Mutations at the interface of an antibody Fv with CutA

The target is the bacterial divalent-cation tolerance protein CutA: MEEGGNVTVLFTTVPDQETAVKIGEALVTESLAACCTIIPNVQSIYKWEGEVQHEAELLLMIKTTQVGYSELHDRLIELHPYGLPELLALPVPYGSEPYLEWIRESIR

The starting design is an antibody Fv: VH: EVKLLESGGGLVKPGGSLKLSCTASGIAFSRYTMSWVRQIPEKRLEWVASIDDDSNIYYPDSVAGRFTISRDNVRNILYLQMSSLRSEDTALYYCARAVMLDYWGQGTLVTVSS VL: DIVMTQAAFSNPVTLGTSASISCRSTKSGLNPRVPPVLYWYLQKPGQSPQLLIYQNSLRASGVPNRFSSSGSGTDFTLRISRVEAEDVGVYYCAQRLENLYTFGGGTKLEIK

Predicted structure:
Amino acid sequence: MEEGGNVTVLFTTVPDQETAVKIGEALVTESLAACCTIIPNVQSIYKWEGEVQHEAELLLMIKTTQVGYSELHDRLIELHPYGLPELLALPVPYGSEPYLEWIRESIR
Amino acid sequence: EVKLLESGGGLVKPGGSLKLSCTASGIAFSRYTMSWVRQIPEKRLEWVASIDDDSNIYYPDSVAGRFTISRDNVRNILYLQMSSLRSEDTALYYCARAVMLDYWGQGTLVTVSS
Amino acid sequence: DIVMTQAAFSNPVTLGTSASISCRSTKSGLNPRVPPVLYWYLQKPGQSPQLLIYQNSLRASGVPNRFSSSGSGTDFTLRISRVEAEDVGVYYCAQRLENLYTFGGGTKLEIK
Repeated sequence: MEEGGNVTVLFTTVPDQETAVKIGEALVTESLAACCTIIPNVQSIYKWEGEVQHEAELLLMIKTTQVGYSELHDRLIELHPYGLPELLALPVPYGSEPYLEWIRESIR
Repeated sequence: EVKLLESGGGLVKPGGSLKLSCTASGIAFSRYTMSWVRQIPEKRLEWVASIDDDSNIYYPDSVAGRFTISRDNVRNILYLQMSSLRSEDTALYYCARAVMLDYWGQGTLVTVSS
Repeated sequence: DIVMTQAAFSNPVTLGTSASISCRSTKSGLNPRVPPVLYWYLQKPGQSPQLLIYQNSLRASGVPNRFSSSGSGTDFTLRISRVEAEDVGVYYCAQRLENLYTFGGGTKLEIK
């Protein structure tokens, strides 16, 4: 069993700053994420029931590990106001190794 | 190990009141939404109340104004205060962890009968 | 208002064969950002419900991969490949819309 696993960056969108902070604090406090970065002032454009929608949102960038993904996913569902929230994972094949190690050490 | 244990059910006349309790262990209770779901004997499940980690409260129309959900995050107890009980409230009442309803207790039976 | 419809009984199945349980909901949610989310539960005789499927198609922890859910919009199917005796019970679909849950009436799985 790999200890900690490979580093992964996750993205989710949230409706407001209060939600972004609540989720980020919970994930970090519970050691499911090493860091959550809030990116304000984004716009989501998507189609729903045949109509294009424009929604102002914030993007939450979550730094965690591949091994921790499933637990983080289930926790995010509990915290997120959307019924089917966006959660996309991008692998981090390399980076500053001391920083990557800090991420791995920060996850339970 | 997660354990949810309901208590407080019993026989009550229409118009009466009961207070249900659910003790929780093995979870970080205060961090989760908790729900009451009832089961009419041998039939359907019906959600009746939820209270989230910020203590926001949700009810269906069928029980609104008659039931009050509350929580004690120090003692890890979920409550359901039921009043103005009707015969259609007769059911087995489960405590469950939301939002996925992934852990359930064994239920406590409430019977509303003349 | 969401209504979830299930047949009360499945067609009886032979052990080791496949079963399908259908669930139909009425109209989808009011907000394009908060669509309804489908769940499946199994209640074995004398037990509390247990979660099988969440978020439309994800298996809960410990649920074997012979359980799967498919469908979209208003029509959903739980498929059980290689039915085992322990699968006997009542299967409930449910939808969550925002903070409201609606359950189907349950489908009893019967073994020949």

Numbering is sequential along each chain, and binder residues are marked VH or VL. The site has a helical part, including CutA K22, E30, D74, I77 and E78, and a part made of strands and loops, including Y46, W48, E57 and Y82 to L84. VH meets the helices, the first VL loop meets the strands and loops, and VL Y54 reaches CutA D74. All structures and binding effects described here are computed, not measured.

1. The first trial is VL R33Y + Y54F. The arginine forms a salt bridge with CutA E57 and lies against Y46 and Y82, while the framework tyrosine hydrogen-bonds to CutA D74. The pair is predicted to impair binding greatly. No reliable pose emerges; losing both polar interactions is a plausible cause, but their shares cannot be separated.

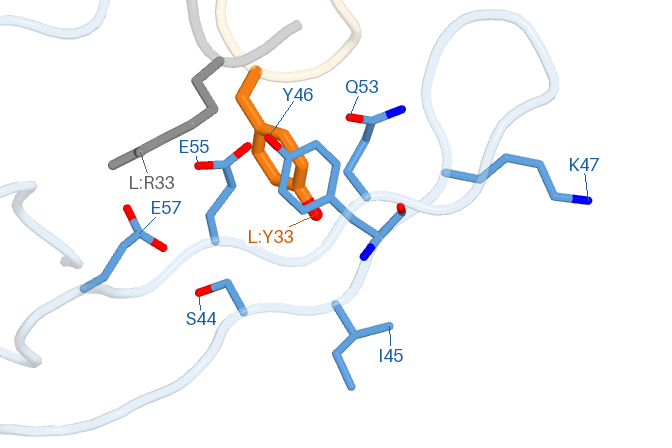
VL R33Y overlaid on the earlier pose near CutA Y46 and E57, with the old side chain gray, the new one orange and target residues blue. Throughout, dashed lines are the polar contacts of just the one model drawn; the description keeps to bonds found in a majority of the models.

2. VL R33K + L58S shortens the partner of CutA E57 and replaces a leucine that grazes CutA H73. The predicted effect is negative, and the variant cannot be placed with confidence. Charge alone may not substitute for arginine's reach and flat end group, although the serine could also be responsible.

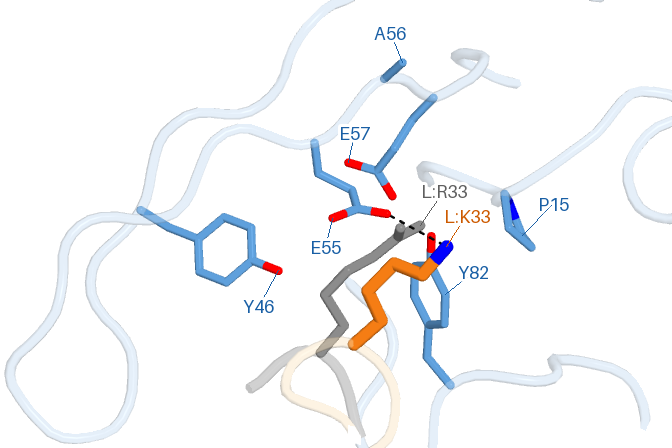
VL R33K with CutA Y46, E55, E57 and Y82.

3. VL S28H + N56W replaces a serine without a steady contact and an asparagine that brushes CutA L84. The variant is predicted to bind more tightly and becomes the best design so far. VL W56 rests against CutA L84, while VL H28 finds no steady partner. VL L30 and N31 now engage CutA W48, and VL R33 hydrogen-bonds to CutA Y46. Covering the target's leucine with a large ring probably helps, though neither mutation is tested alone.

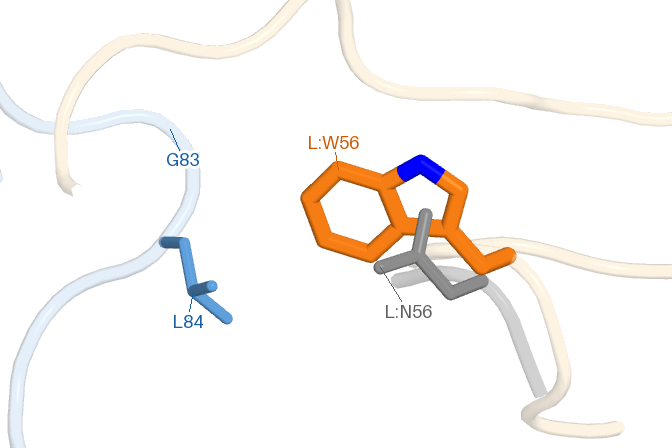
VL N56W with CutA G83 and L84.

4. In VH M100Y + VL L30S, the original methionine touches CutA D74 and I77, and the leucine's backbone hydrogen-bonds to CutA W48. The predicted effect is strongly negative. The tyrosine keeps those contacts and bonds to the D74 backbone, but the VL loop loses its bonds to CutA W48 and Y46. Either a loosened loop or the added bulk in VH could account for this.

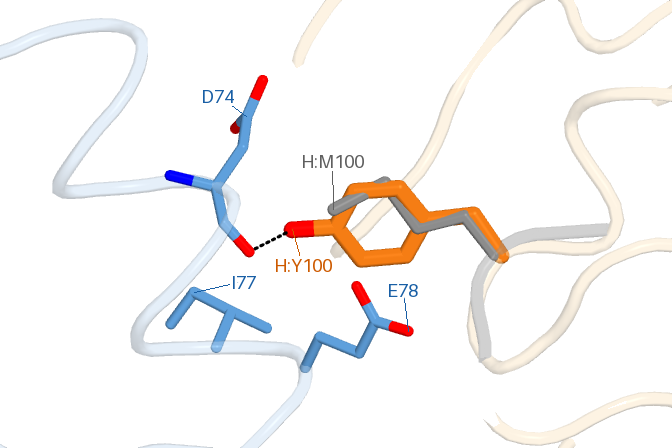
VH M100Y with CutA D74, I77 and E78.

5. VL L30E + P35R puts charges in place of the leucine bonded to CutA W48 and a proline lying against CutA G83 and L84. Predicted binding is essentially unchanged, and neither mutation is kept. Both new residues make only glancing contact. VL P32 leaves CutA Y46 and W48 but gains backbone bonds to G83 and L84, so gains may offset losses.

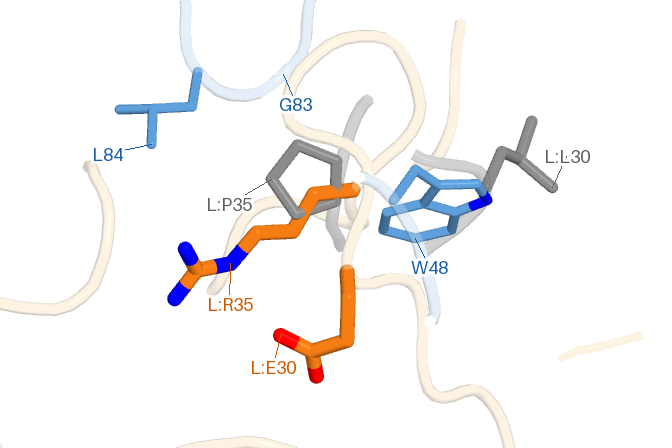
VL L30E + P35R with CutA W48, G83 and L84.

6. VL Y54T shortens the residue that touches and hydrogen-bonds to CutA D74. This mutation is predicted to impair binding severely, and no dependable pose remains. Threonine also carries a hydroxyl, but probably cannot reach the aspartate or replace the ring's packing.

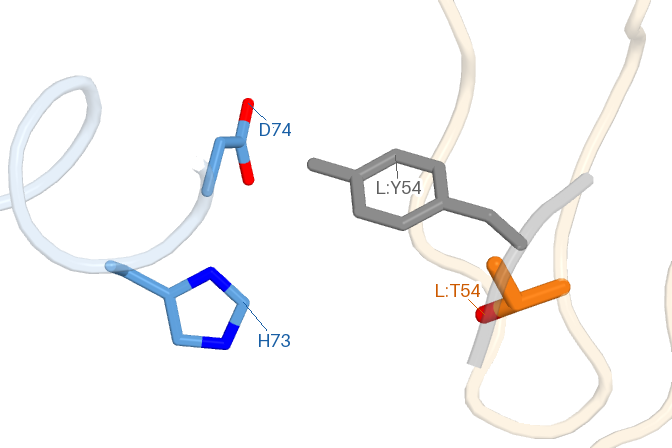
VL Y54T overlaid on the earlier pose near CutA H73 and D74.

7. VH R31L + VL L30S replaces an arginine salt-bridged to CutA E30, together with the leucine bonded to CutA W48. The variant is predicted to bind more weakly. VH L31 still touches CutA E30 and keeps a backbone bond to R75, but the salt bridge is gone and VL contact with CutA W48 thins. Both losses may contribute.

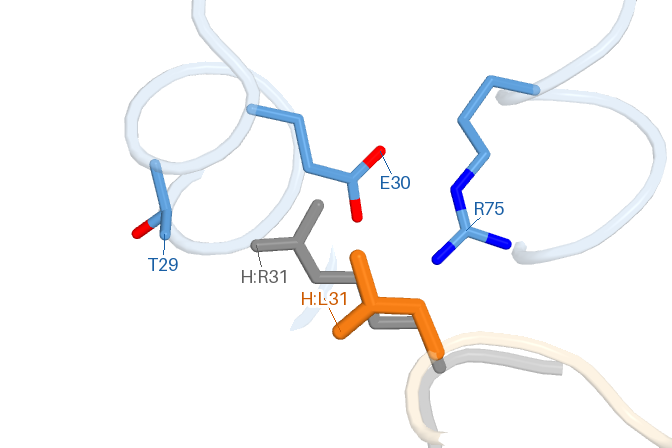
VH R31L with CutA T29, E30 and R75.

8. VL R33Y now comes alone, replacing an arginine that pairs with CutA E57 and hydrogen-bonds to Y46 and Y82. The predicted effect is negative. Tyrosine retains contact with both rings and the backbone bonds to CutA G83 and L84, but loses the polar side-chain interactions. Packing alone therefore seems insufficient beside this acidic patch.

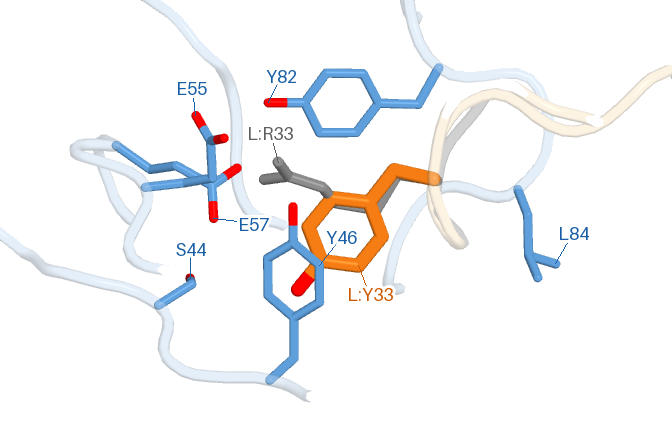
VL R33Y with CutA Y46, E55, E57 and Y82.

9. VL L30A + Y54F trims the leucine bonded to CutA W48 and removes the hydroxyl facing CutA D74. The variant is predicted to bind far more weakly, and its pose is uncertain. Every trial that alters VL Y54 shows a large predicted loss, which suggests that its hydrogen bond matters, although Y54F never appears alone.

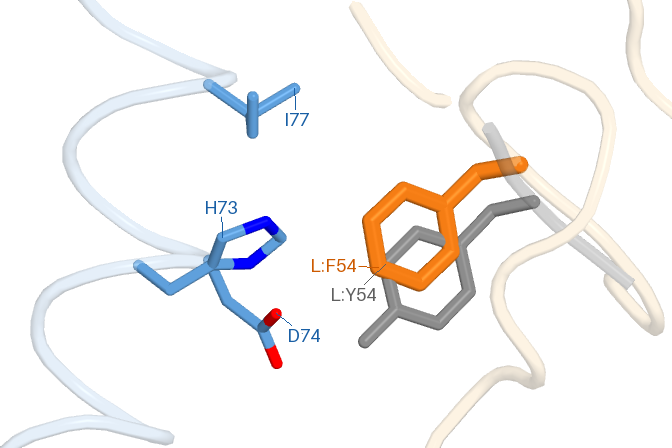
VL Y54F with CutA H73, D74 and I77.

10. VL G29W places a large ring where glycine only skims CutA W48. It is predicted to impair binding. The ring does settle against W48, but VL L30 and N31 lose their contacts there, and VL R33 loses its bond to CutA Y46. The loop probably depends on glycine's small size or flexibility.

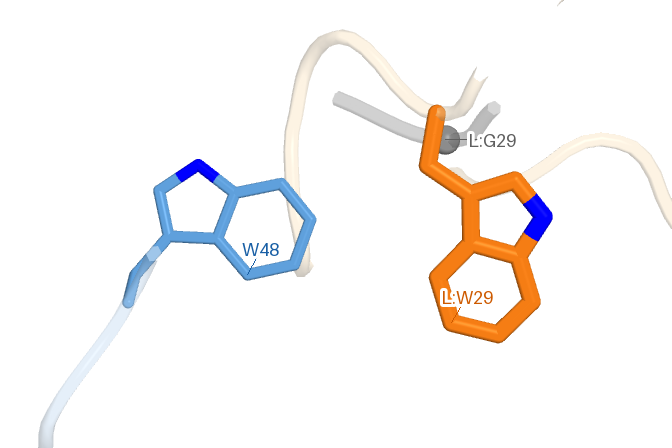
VL G29W with CutA W48.

11. VH R31K + M100P changes the arginine paired with CutA E30 and the methionine touching CutA D74 and I77. The predicted effect is strongly negative, with no trustworthy pose to inspect. Proline may distort the third VH loop, but a cost from lysine cannot be excluded.

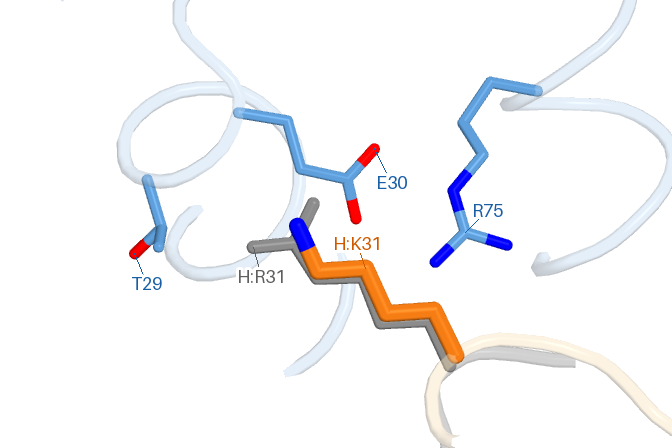
VH R31K with CutA T29, E30 and R75.

12. VL N31S + P35V replaces an asparagine against CutA W48 and the proline against CutA G83 and L84. The pair is predicted to improve binding and is carried forward. Valine contacts CutA W48 and G83, while serine touches the target only lightly. VL P32 gains backbone bonds to CutA G83 and L84, and VL R33 trades contacts with CutA Y46 and L84 for a bond to the A56 backbone. Together the mutations appear to reseat the loop.

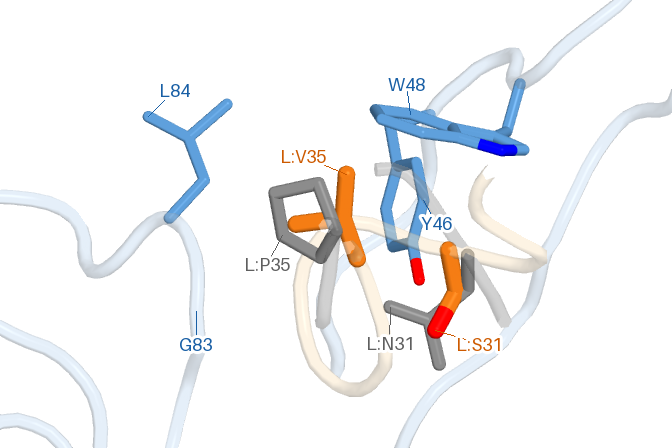
VL N31S + P35V with CutA Y46, W48, G83 and L84.

13. VL V37E introduces an acid where valine lies against CutA G83. The variant is predicted to bind more weakly. Glutamate makes little contact, and VL R33 loses its links to CutA A56, E57 and Y82. A charge probably suits this uncharged spot poorly and disturbs the adjoining loop.

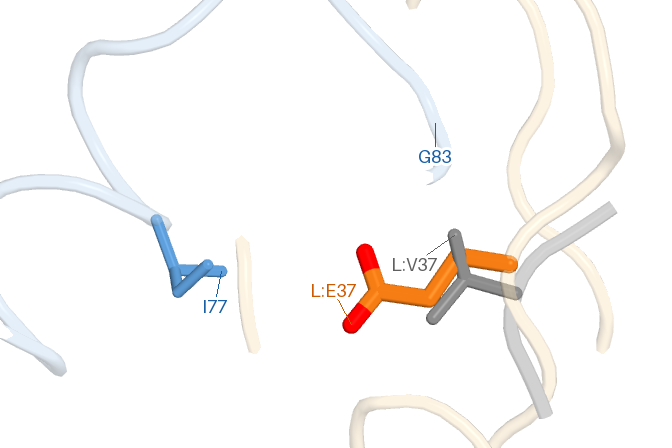
VL V37E with CutA I77 and G83.

14. VH D102Y + VL P32F removes an acid close to CutA E78 and enlarges a proline touching CutA Y46 and W48. The predicted effect is about neutral, so the best design so far stands. Phenylalanine adds contacts with CutA Y82 and L84, and VH R97 forms a salt bridge with CutA E78. These contacts do not explain the lack of benefit.

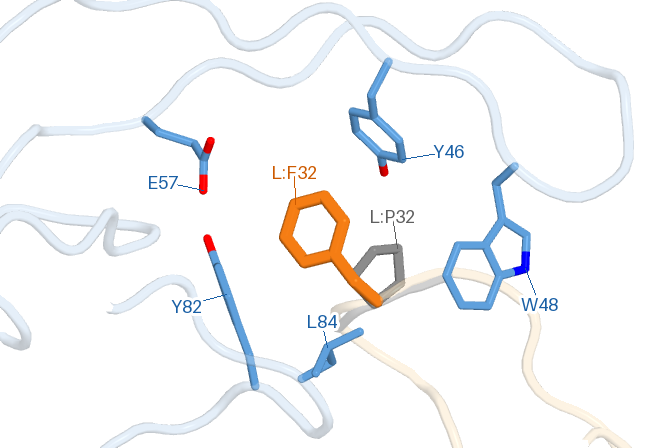
VL P32F with CutA Y46, W48, Y82 and L84.

15. VH L101M changes a residue of the third VH loop that has no steady target contact. It is predicted to improve binding and is kept. Methionine also stays off the target, but VH T33 gains a hydrogen bond to CutA E78 and VH R31 replaces VH Y32 against CutA R75, while VH M100 leaves CutA I77. The effect is probably indirect, through repacking within the Fv.

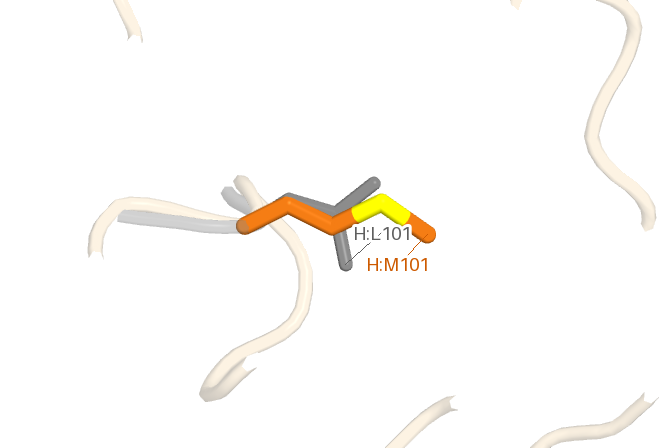
VH L101M, with no CutA residue close enough to be drawn.

16. VH V99G removes the side chain of a residue that touches CutA E78 and bonds to it through the backbone. The predicted effect is negative. Both contacts disappear, as does the backbone bond from VH T33 to CutA E78. Valine likely holds the VH loops in shape around this glutamate.

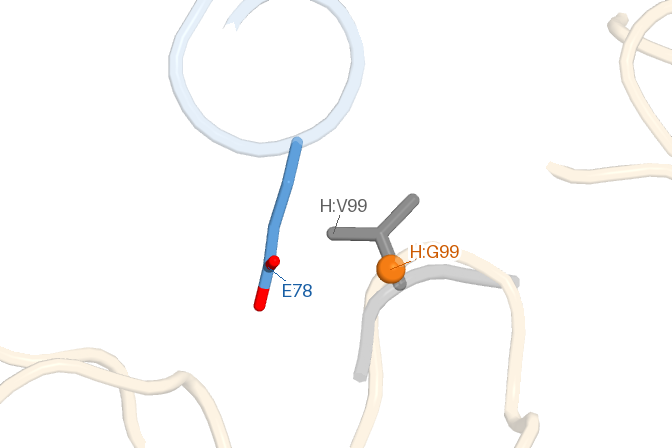
VH V99G with CutA E78.

The best design overall comes from trial 15 and carries VH L101M with VL S28H + N31S + P35V + N56W. It is predicted to bind far more tightly than the start, with a confidently modelled interface in which VL H28 now hydrogen-bonds to CutA E49.

Its sequence is: VH: EVKLLESGGGLVKPGGSLKLSCTASGIAFSRYTMSWVRQIPEKRLEWVASIDDDSNIYYPDSVAGRFTISRDNVRNILYLQMSSLRSEDTALYYCARAVMMDYWGQGTLVTVSS VL: DIVMTQAAFSNPVTLGTSASISCRSTKHGLSPRVVPVLYWYLQKPGQSPQLLIYQWSLRASGVPNRFSSSGSGTDFTLRISRVEAEDVGVYYCAQRLENLYTFGGGTKLEIK

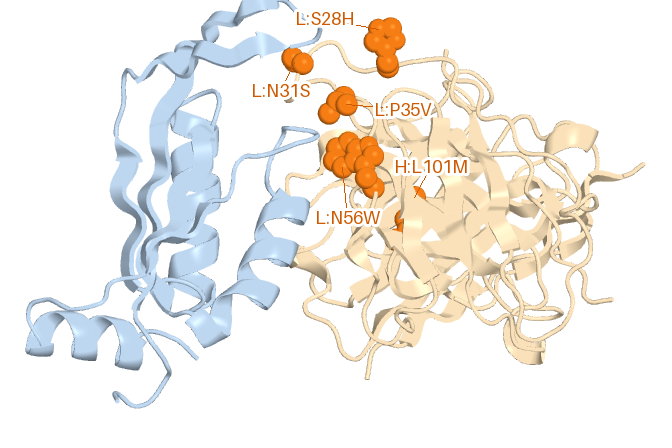
The final complex, with CutA pale blue, the Fv pale orange and side chains that differ from the start as orange spheres.

The predictions favor a binder that meets CutA's charges with well-placed polar groups: tyrosine at VL 54 for CutA D74, arginine at VL 33 for the patch around CutA E55 and E57, and probably arginine at VH 31 for CutA E30. VH D53 and D54 pair with CutA K22, though neither is varied. VH T33 and V99 hold CutA E78, apparently aided by methionine at VH 101.

Around CutA W48, G83 and L84, the predictions favor nonpolar side chains, with tryptophan at VL 56 and valines at VL 35 and 37, although the first two arrive only in paired mutations. They disfavor replacing VL Y54 or R33, adding bulk at VL 29, placing an acid at VL 37 and removing the side chain at VH 99. An added contact is not expected to help if it costs the first VL loop its existing hydrogen bonds.